Mutations in a nanobody designed against an HTH cro/C1-type domain-containing protein

The target was an HTH cro/C1-type domain-containing protein from Pseudomonadota.

Target sequence: MARRTVFTRQADGAVLRRIVRADGTVERKQHIPAKQWEIAAARAGTGLSQERFARLLGVSKRTLQEWEQGRKRPSGAARVLLKIAARQPEVLLKYAA

Starting nanobody, numbered sequentially rather than by an antibody scheme: QVQLVESGGGSVQAGGSLRLSCAASGSISSLRTVGWFRQAPGKEREGVAALNTREGMKYYANSVKGRFTVSLDNAKNTVYLQMNSLKPEDTALYYCAATRYSNLNFFFGGGWRYWGQGTQVTVSA

Predicted complex (target, then binder):
């Protein structure tokens, strides 16, 4: 595999995402704020598509996309659900329709 | 049921290297994320490094960046932790852990279903 994605937790809780070549050269990097990282980790933890995860959360796919892109912040209740999805996705998956 | 067995722990002087192994009894690809945690006496358990078995993404704690490398050998159903430039503060009981979800919650610590019994790493000054 020529490239790999590597995530490193920073001291302040943010995550550094790097695309690294096989020889160790860093091709790209992106700083992800801690709150945005939690959103990204939440859906990945469930394995659901944006459509299905948005349905589980009771929001539109467009709203979820805007959260994942950092364009909007989730509501208070959605933040709790996102924390659960990131930490214990099996709990939320029991309620997936 | 999946069982995880760690090996490769031991004693080493500061600056040395060790490689830990975590062998899975079932298909390791079904575990989605496999990682290493450590706990020193009197301290909270912390995540060290992890990888996603399907997508190949890797995750590292700030305290080990640049020194530790996690890797996967699918043929042997084994995840490795290469530990270089070891320091006395790396002394801990190291656990292999796994979850069936492709999740980035390594840094949150919850949701890990399968745990090994641990292997001791001791780094002397």
């Amino acid at each position: 595999m020529a490239r790999r994605t590597v995530f490193t937790r920073q001291a302040d809780g943010a995550v550094l995402r790097r695309i690294v070549r096989a020889d160790g050269t860093v091709e790209r990097k992106q700083h992800i704020p801690a709150k945005q990282w939690e959103i990204a980790a939440a859906r990945a933890g469930t394995g659901l598509s944006q459509e299905r995860f948005a349905r589980l959360l009771g929001v539109s796919k467009r709203t979820l996309q805007e959260w994942e892109q950092g364009r909007k912040r989730p509501s208070g209740a959605a933040r709790v659900l996102l924390k659960i999805a990131a930490r214990q996705p099996e709990v939320l998956l029991k309620y997936a329709a | 049921q999946v069982q995880l067995v760690e090996s490769g722990g031991g004693s080493v002087q500061a600056g040395g290297s060790l490689r830990l192994s975590c062998a899975a009894s079932g298909s390791i690809s079904s575990l989605r994320t496999v990682g290493w945690f450590r706990q020193a006496p009197g301290k909270e358990r912390e995540g060290v490094a992890a990888l996603n078995t399907r997508e190949g993404m890797k995750y590292y704690a700030n305290s080990v960046k640049g020194r530790f490398t996690v890797s996967l050998d699918n043929a042997k159903n084994t995840v490795y932790l290469q530990m270089n430039s070891l320091k006395p503060e790396d002394t801990a009981l190291y656990y292999c852990a796994a979850t069936r979800y492709s999740n980035l919650n390594f840094f949150f610590g919850g949701g890990w279903r399968y745990w090994g019994q641990g292997t001791q790493v001791t780094v002397s000054a």

All structures and effects described here were computed predictions, not measurements.

Round 1. L104F, N105S and F108W changed the binder's CDR3 loop. Leu104 had rested on target Trp37 and Ala44, Asn105 had grazed target Ala41 and Ala86, and Phe108 had met target Trp37, Glu38, Ala86 and Arg87. Predicted binding was essentially unchanged, so the starting design remained the baseline. Phe104 additionally reached target Phe7 and Ala41, while Ser105 and Trp108 kept the same partners. The extra aromatic bulk apparently offered no net benefit.

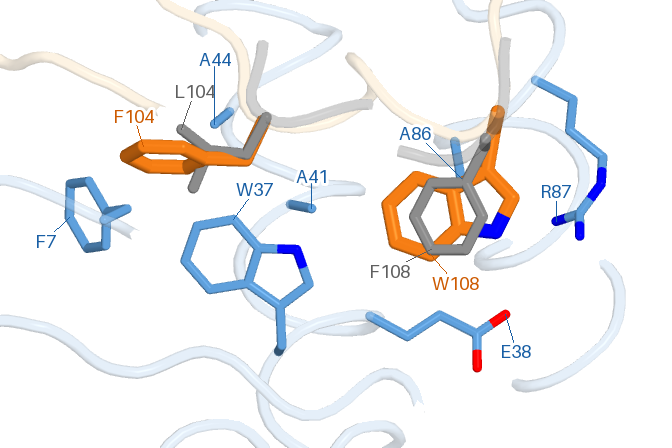
F108W and L104F near target Phe7, Trp37, Ala44 and Arg87, with old side chains gray, new ones orange and target residues blue. The close-ups each come from a single predicted structure, whose polar contacts are dashed; only those that persist from model to model count as bonds in the text.

Round 2. K58L in CDR2 accompanied S102V in CDR3. Lys58 had made backbone hydrogen bonds with target Thr5 and Phe7 while lying against positively charged Arg4; Ser102 had brushed target Ala44 and Gly45. The variant was a better predicted binder and became the baseline. Leu58 kept the backbone bonds and contacted target Val6, whereas Val102 remained peripheral. Relief of charge repulsion was a plausible reason, although neither mutation was tested alone.

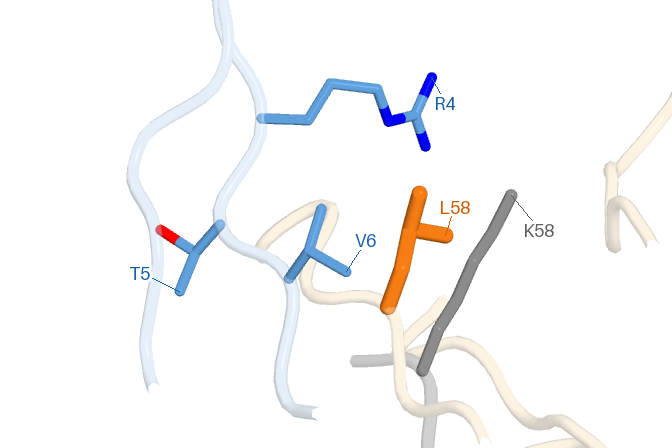
K58L beside target Arg4, Thr5 and Val6.

Round 3. M57I in CDR2 was combined with Y101R and N105L in CDR3. In the baseline, Met57 touched target Thr5, Tyr101 touched target Gly47, and Asn105 met target Ala41 and hydrogen-bonded to the Ala86 backbone. The result was a comparable predicted binder and was not retained. Ile57 added target Phe7, Arg101 made only glancing contacts, and Leu105 exchanged the hydrogen bond for nonpolar contact. Gains and losses may have cancelled.

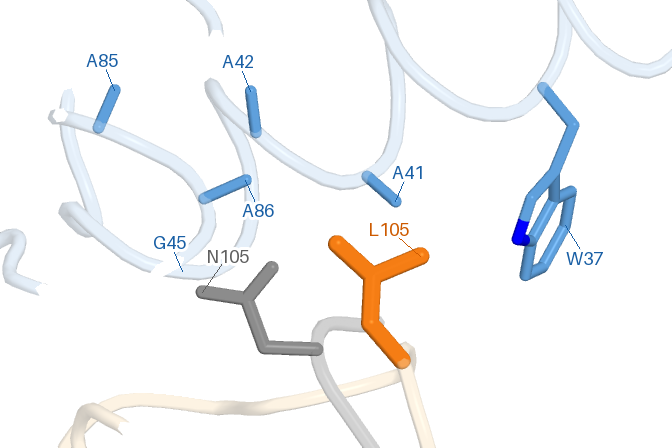
N105L among target Trp37, Ala41 and Ala86.

Round 4. G56D and L58T both altered CDR2. Gly56 had scarcely reached target Arg4 and Thr5, and the Leu58 side chain had lain on target Val6. Together they gave a better predicted binder, which was carried forward. Asp56 settled against target Arg4 and formed a backbone hydrogen bond with Thr5; Thr58 kept its backbone bonds but left target Val6. An acid near arginine and a strand-favoring threonine may both have supported pairing with the target strand.

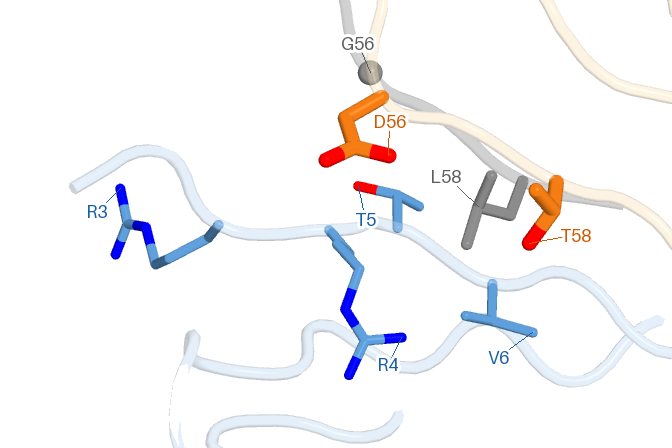
L58T and G56D along target Arg3, Arg4, Thr5 and Val6.

Round 5. F106W, F107Y and F108L replaced three consecutive CDR3 phenylalanines. Phe106 had lacked a consistent partner, Phe107 had touched target Arg9, and Phe108 target Arg87. A better predicted binder resulted, and all three mutations entered the baseline. Trp106 contacted target Arg9, Val15 and Trp37, the other two positions kept their partners, and binder Leu104 gained a backbone hydrogen bond to target Trp37. The larger indole ring plausibly helped bridge the target's strand and helix, though its contribution was not isolated.

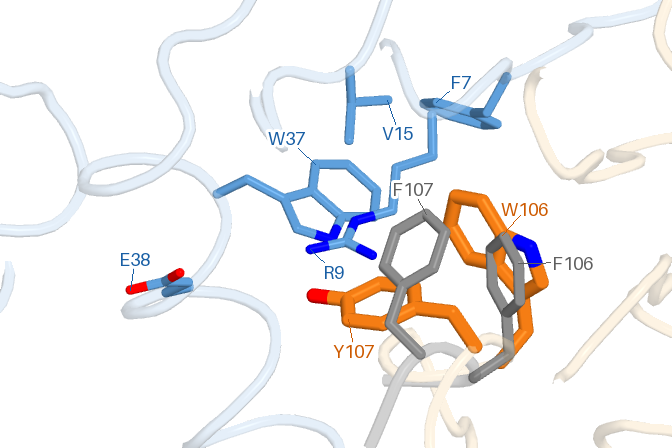
F106W and F107Y near target Arg9, Val15 and Trp37.

Round 6. Y107G removed the CDR3 ring that had leaned on target Arg9. This made the nanobody a poorer predicted binder, and Tyr107 stayed. Gly107 hardly reached the arginine, and neighboring Trp106 lost target Val15 and Trp37. The tyrosine probably both supplied contact and steadied the loop, which flexible glycine could not do.

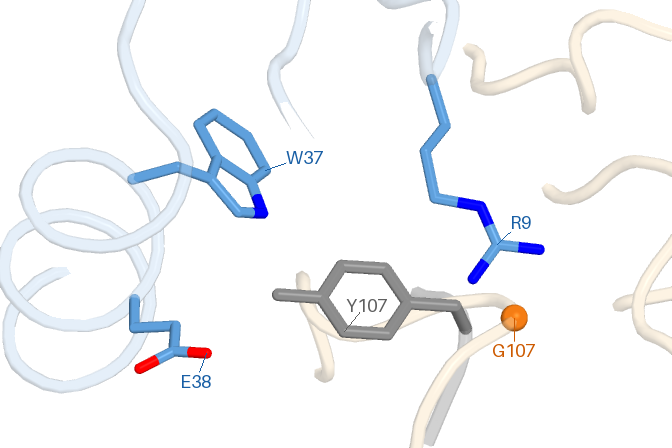
Y107G with target Arg9, Trp37 and Glu38.

Round 7. N105K and Y107Q were introduced in CDR3, where Asn105 had hydrogen-bonded to the backbone of target Ala86 and Tyr107 had contacted target Arg9. The variant was a much poorer predicted binder and was discarded. Lys105 touched target Ala86 without the bond. Gln107 hydrogen-bonded to target Arg9, but binder Trp106 lost its contacts. The new polar bond apparently could not offset these losses, for which either mutation may have been responsible.

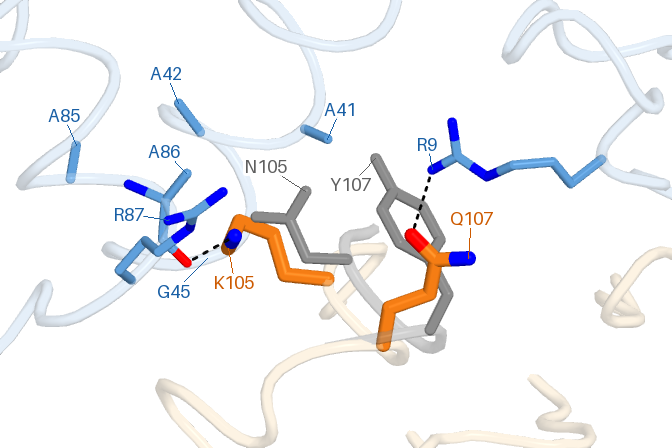
N105K and Y107Q with target Arg9, Ala41 and Ala86.

Round 8. W106I replaced the CDR3 tryptophan that had spanned target Arg9, Val15 and Trp37. The mutant proved a poorer predicted binder, leaving the baseline intact. Ile106 found no stable partner, and binder Leu104 lost its hydrogen bond to target Trp37. Because phenylalanine had also made no steady contact here, the indole's size and shape seemed more important than hydrophobicity alone.

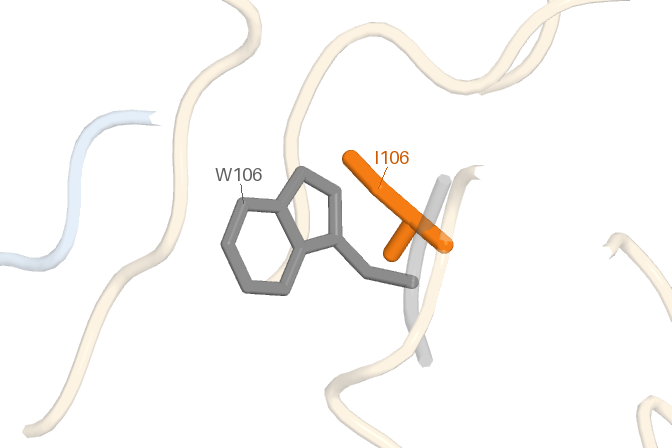
W106I, with the old binder laid onto the new pose and no target residue close enough to draw.

Round 9. G110D placed an acid in CDR3, where Gly110 had only skimmed target Arg87. This single mutation produced a better predicted binder and was adopted. Asp110 lay against that arginine and formed a salt bridge, the likely source of the gain. Binder Tyr101 also acquired contact with target Pro89 and a hydrogen bond to the Arg87 backbone. Binder Tyr59 regained target Trp37, while binder Trp106 lost target Val15 and Trp37.

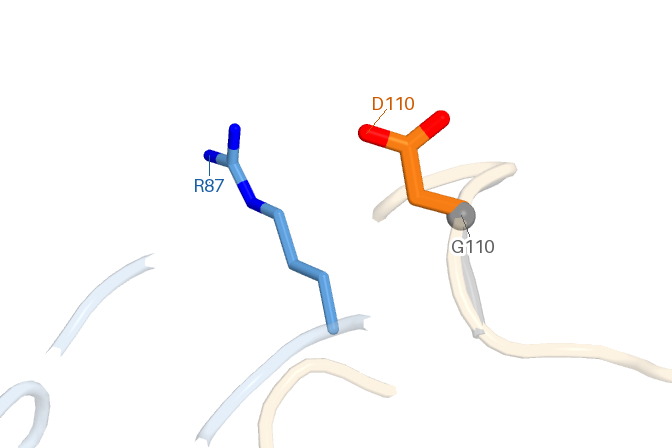
G110D beside target Arg87, with the old binder laid onto the new pose.

Round 10. T58E changed the CDR2 threonine whose backbone had paired with target Thr5 and Phe7. The variant was neither a better nor a poorer predicted binder, so Thr58 remained. Glu58 preserved the pairing and formed a salt bridge with target Arg4, while binder Tyr101 lost its hydrogen bond. With binder Asp56 already beside that arginine, a second acid may have added little.

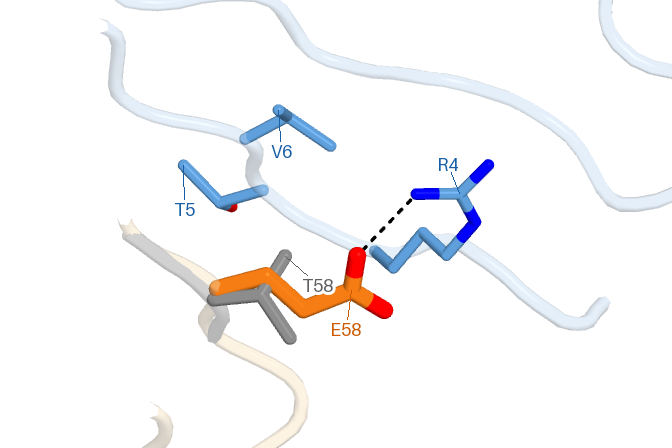
T58E next to target Arg4, Thr5 and Val6.

Round 11. V102T introduced a hydroxyl in CDR3, where Val102 had contacted target Ala44. Predicted binding stayed about level, and the baseline stood. The similarly shaped Thr102 touched the same alanine, suggesting that this position tolerated some polarity.

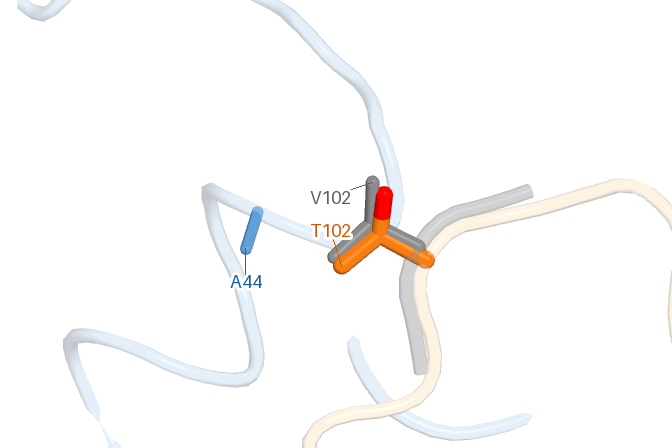
V102T beside target Ala44.

Round 12. T58L in CDR2 was paired with Y107F in CDR3. Thr58 had bonded to the target backbone at Thr5 and Phe7, and Tyr107 had rested on target Arg9. A far poorer predicted binder emerged, and neither mutation was kept. Both positions retained those interactions, and Leu58 added target Arg4 and Val6, so local contacts did not explain the drop. Indirect effects were possible: binder Tyr59 lost target Trp37, and binder Tyr101 lost its hydrogen bond.

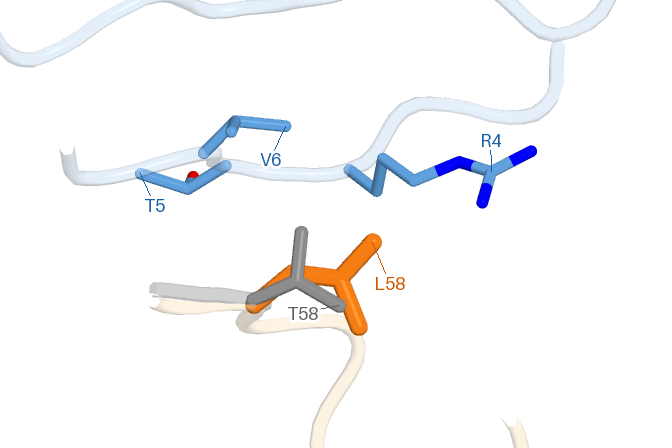
T58L alongside target Arg4, Thr5 and Val6.

Round 13. M57I in CDR2 and V102I in CDR3 replaced residues that had touched target Phe7 and Ala44, respectively. The design was a similar predicted binder and was set aside. Both isoleucines preserved these contacts, and Ile57 added target Thr5. The two sites appeared to accept conservative hydrophobic exchanges.

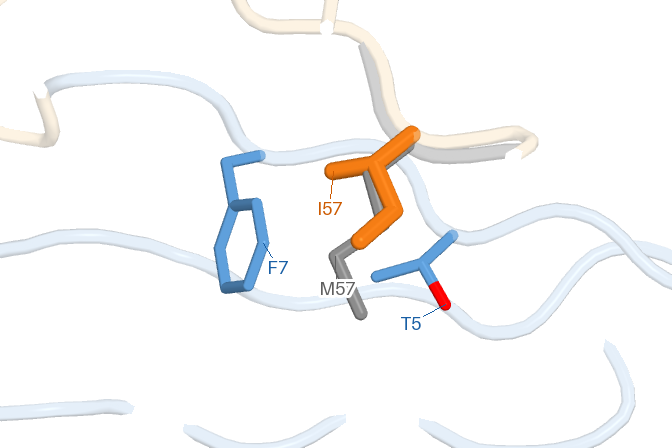
M57I near target Thr5 and Phe7.

Round 14. Y59L in CDR2 came with L108E in CDR3. Tyr59 had contacted target Phe7 and Trp37, whereas Leu108 had only grazed target Arg87. The pair yielded a much poorer predicted binder and was dropped. Leu59 kept only target Phe7, and Glu108 formed no lasting contact, despite the nearby arginine. Binder Tyr101 lost its hydrogen bond, and binder Leu104 lost target Ala44. Removing the ring between two target aromatics probably contributed, although the glutamate may also have mattered.

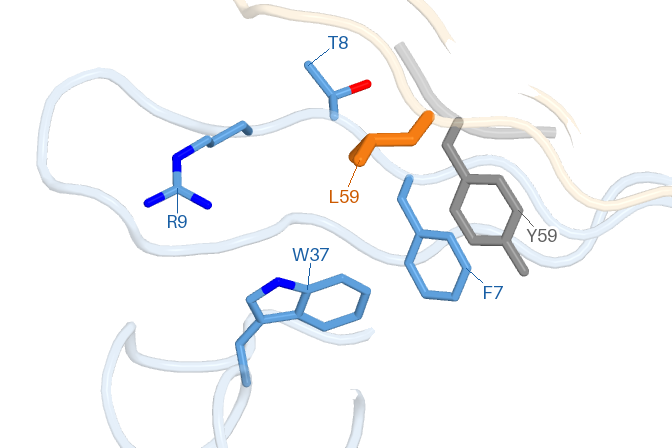
Y59L among target Phe7, Arg9 and Trp37.

Round 15. T58L in CDR2 was joined by Y101G and V102T in CDR3. Thr58 had paired with the target strand, Tyr101 had engaged target Gly45, Pro89 and the Arg87 backbone, and Val102 had met target Ala44. This combination was a far poorer predicted binder, and the baseline was kept. The pose shifted: Leu58 added target Arg4 and Val6, Gly101 disengaged, and Thr102 loosened. Losing the tyrosine was a plausible cause, since V102T alone had been neutral, but T58L had also featured in the decline of round 12.

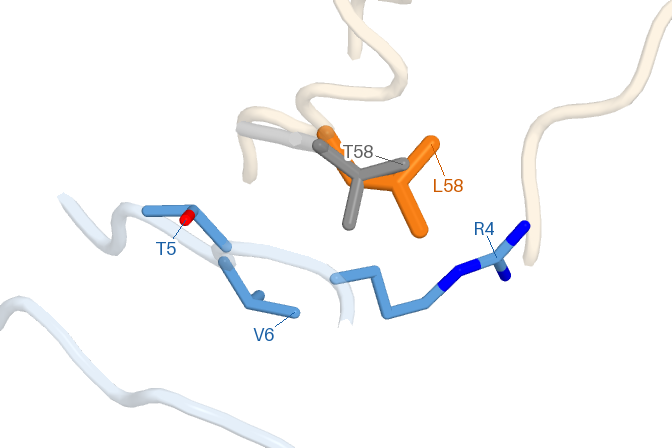
T58L with target Arg4, Thr5 and Val6.

Round 16. T58E and D110E put glutamates into CDR2 and CDR3. Thr58 had made only backbone bonds, and Asp110 had formed the salt bridge with target Arg87. Predicted binding hardly moved, and neither mutation was adopted. Glu58 and Glu110 formed salt bridges with target Arg4 and Arg87, respectively. As T58E alone had been neutral, charge seemed to matter more than length at binder position 110.

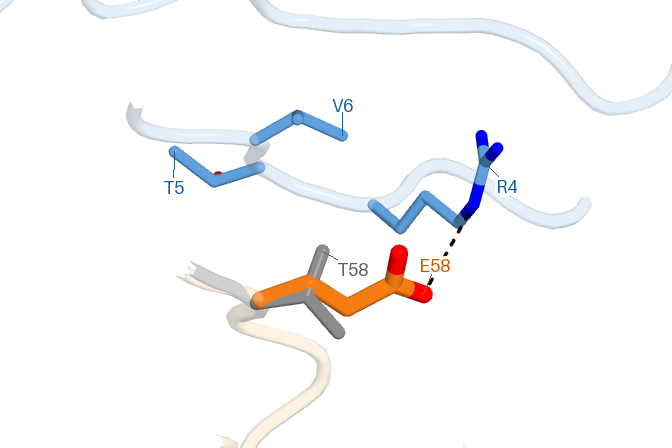
T58E near target Arg4, Thr5 and Val6.

Round 17. D56Q and Y59M in CDR2 accompanied L104F in CDR3. Asp56 had engaged target Arg4 and Thr5, Tyr59 target Phe7 and Trp37, and Leu104 target Trp37, Ala41 and Ala44. The variant was a poorer predicted binder and was not carried forward. Gln56 kept its partners and Phe104 added target Phe7 and Gly45, but Met59 missed target Trp37. The added contacts may have been outweighed by losing the ring at binder position 59 or the charge at 56.

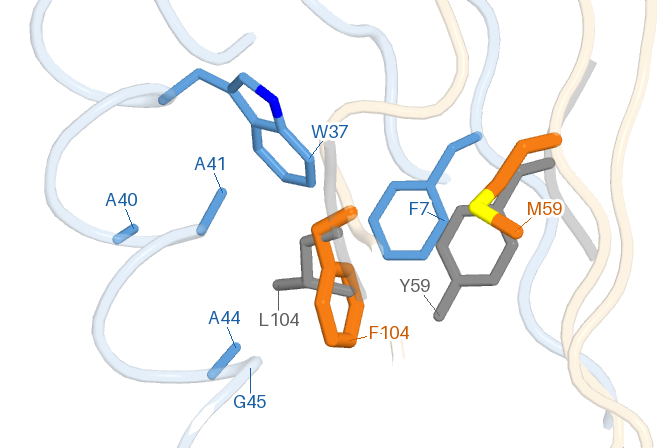
L104F and Y59M around target Phe7, Trp37, Ala41 and Ala44.

Round 18. Y59I alone replaced the CDR2 tyrosine that had bridged target Phe7 and Trp37. It made the nanobody a much poorer predicted binder, so Tyr59 was retained. Ile59 reached only target Phe7, and binder Tyr101 again lost its hydrogen bond. Leucine, methionine and isoleucine had all missed target Trp37, suggesting that spanning this site took an aromatic ring.

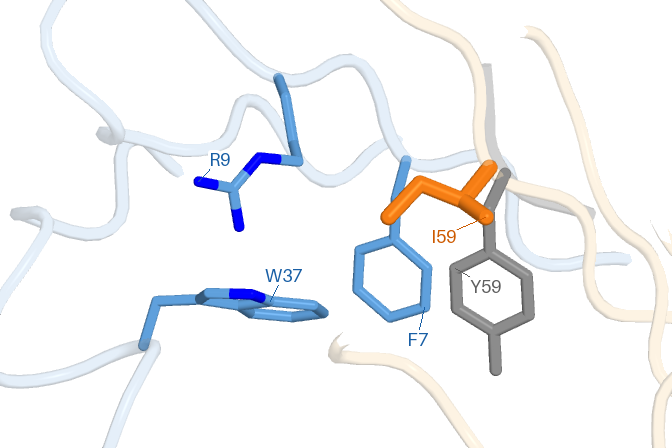
Y59I with target Phe7, Arg9 and Trp37.

The best design was the baseline established in round 9, carrying G56D, K58T, S102V, F106W, F107Y, F108L and G110D. It was a far better predicted binder than the starting nanobody, and its interface was modelled with confidence.

Final sequence: QVQLVESGGGSVQAGGSLRLSCAASGSISSLRTVGWFRQAPGKEREGVAALNTREDMTYYANSVKGRFTVSLDNAKNTVYLQMNSLKPEDTALYYCAATRYVNLNWYLGDGWRYWGQGTQVTVSA

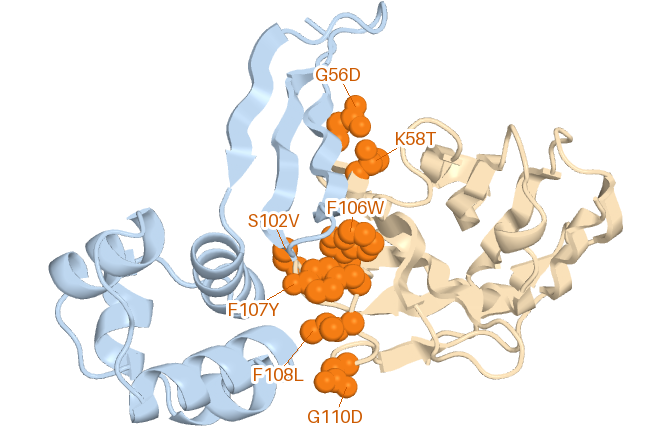
The final complex, with the target pale blue, the binder pale orange and side chains that differ from the start as orange spheres.

Overall, the predictions favored a binder whose backbone at positions 56, 58, 60 and 62 paired with the target strand at Thr5, Phe7 and Arg9. Along this stretch they favored aspartate at 56, threonine or glutamate at 58, and especially tyrosine at 59, spanning target Phe7 and Trp37. In CDR3 they favored Tyr101 against target Gly45 and Pro89, a hydrophobic residue at 104 on the target helix, Tyr107 on target Arg9, and an acid at 110 opposite target Arg87. Tryptophan was preferred to isoleucine at binder position 106, although its contacts varied and were not among the final steady ones.

The predictions disfavored an aliphatic side chain at binder position 59 and glycine at 107. On the weaker evidence of combined mutations, they also disfavored lysine at 58, leucine there once Asp56 was present, and glycine at 101. Extra bulk or a second acid near target Arg4 brought no predicted advantage.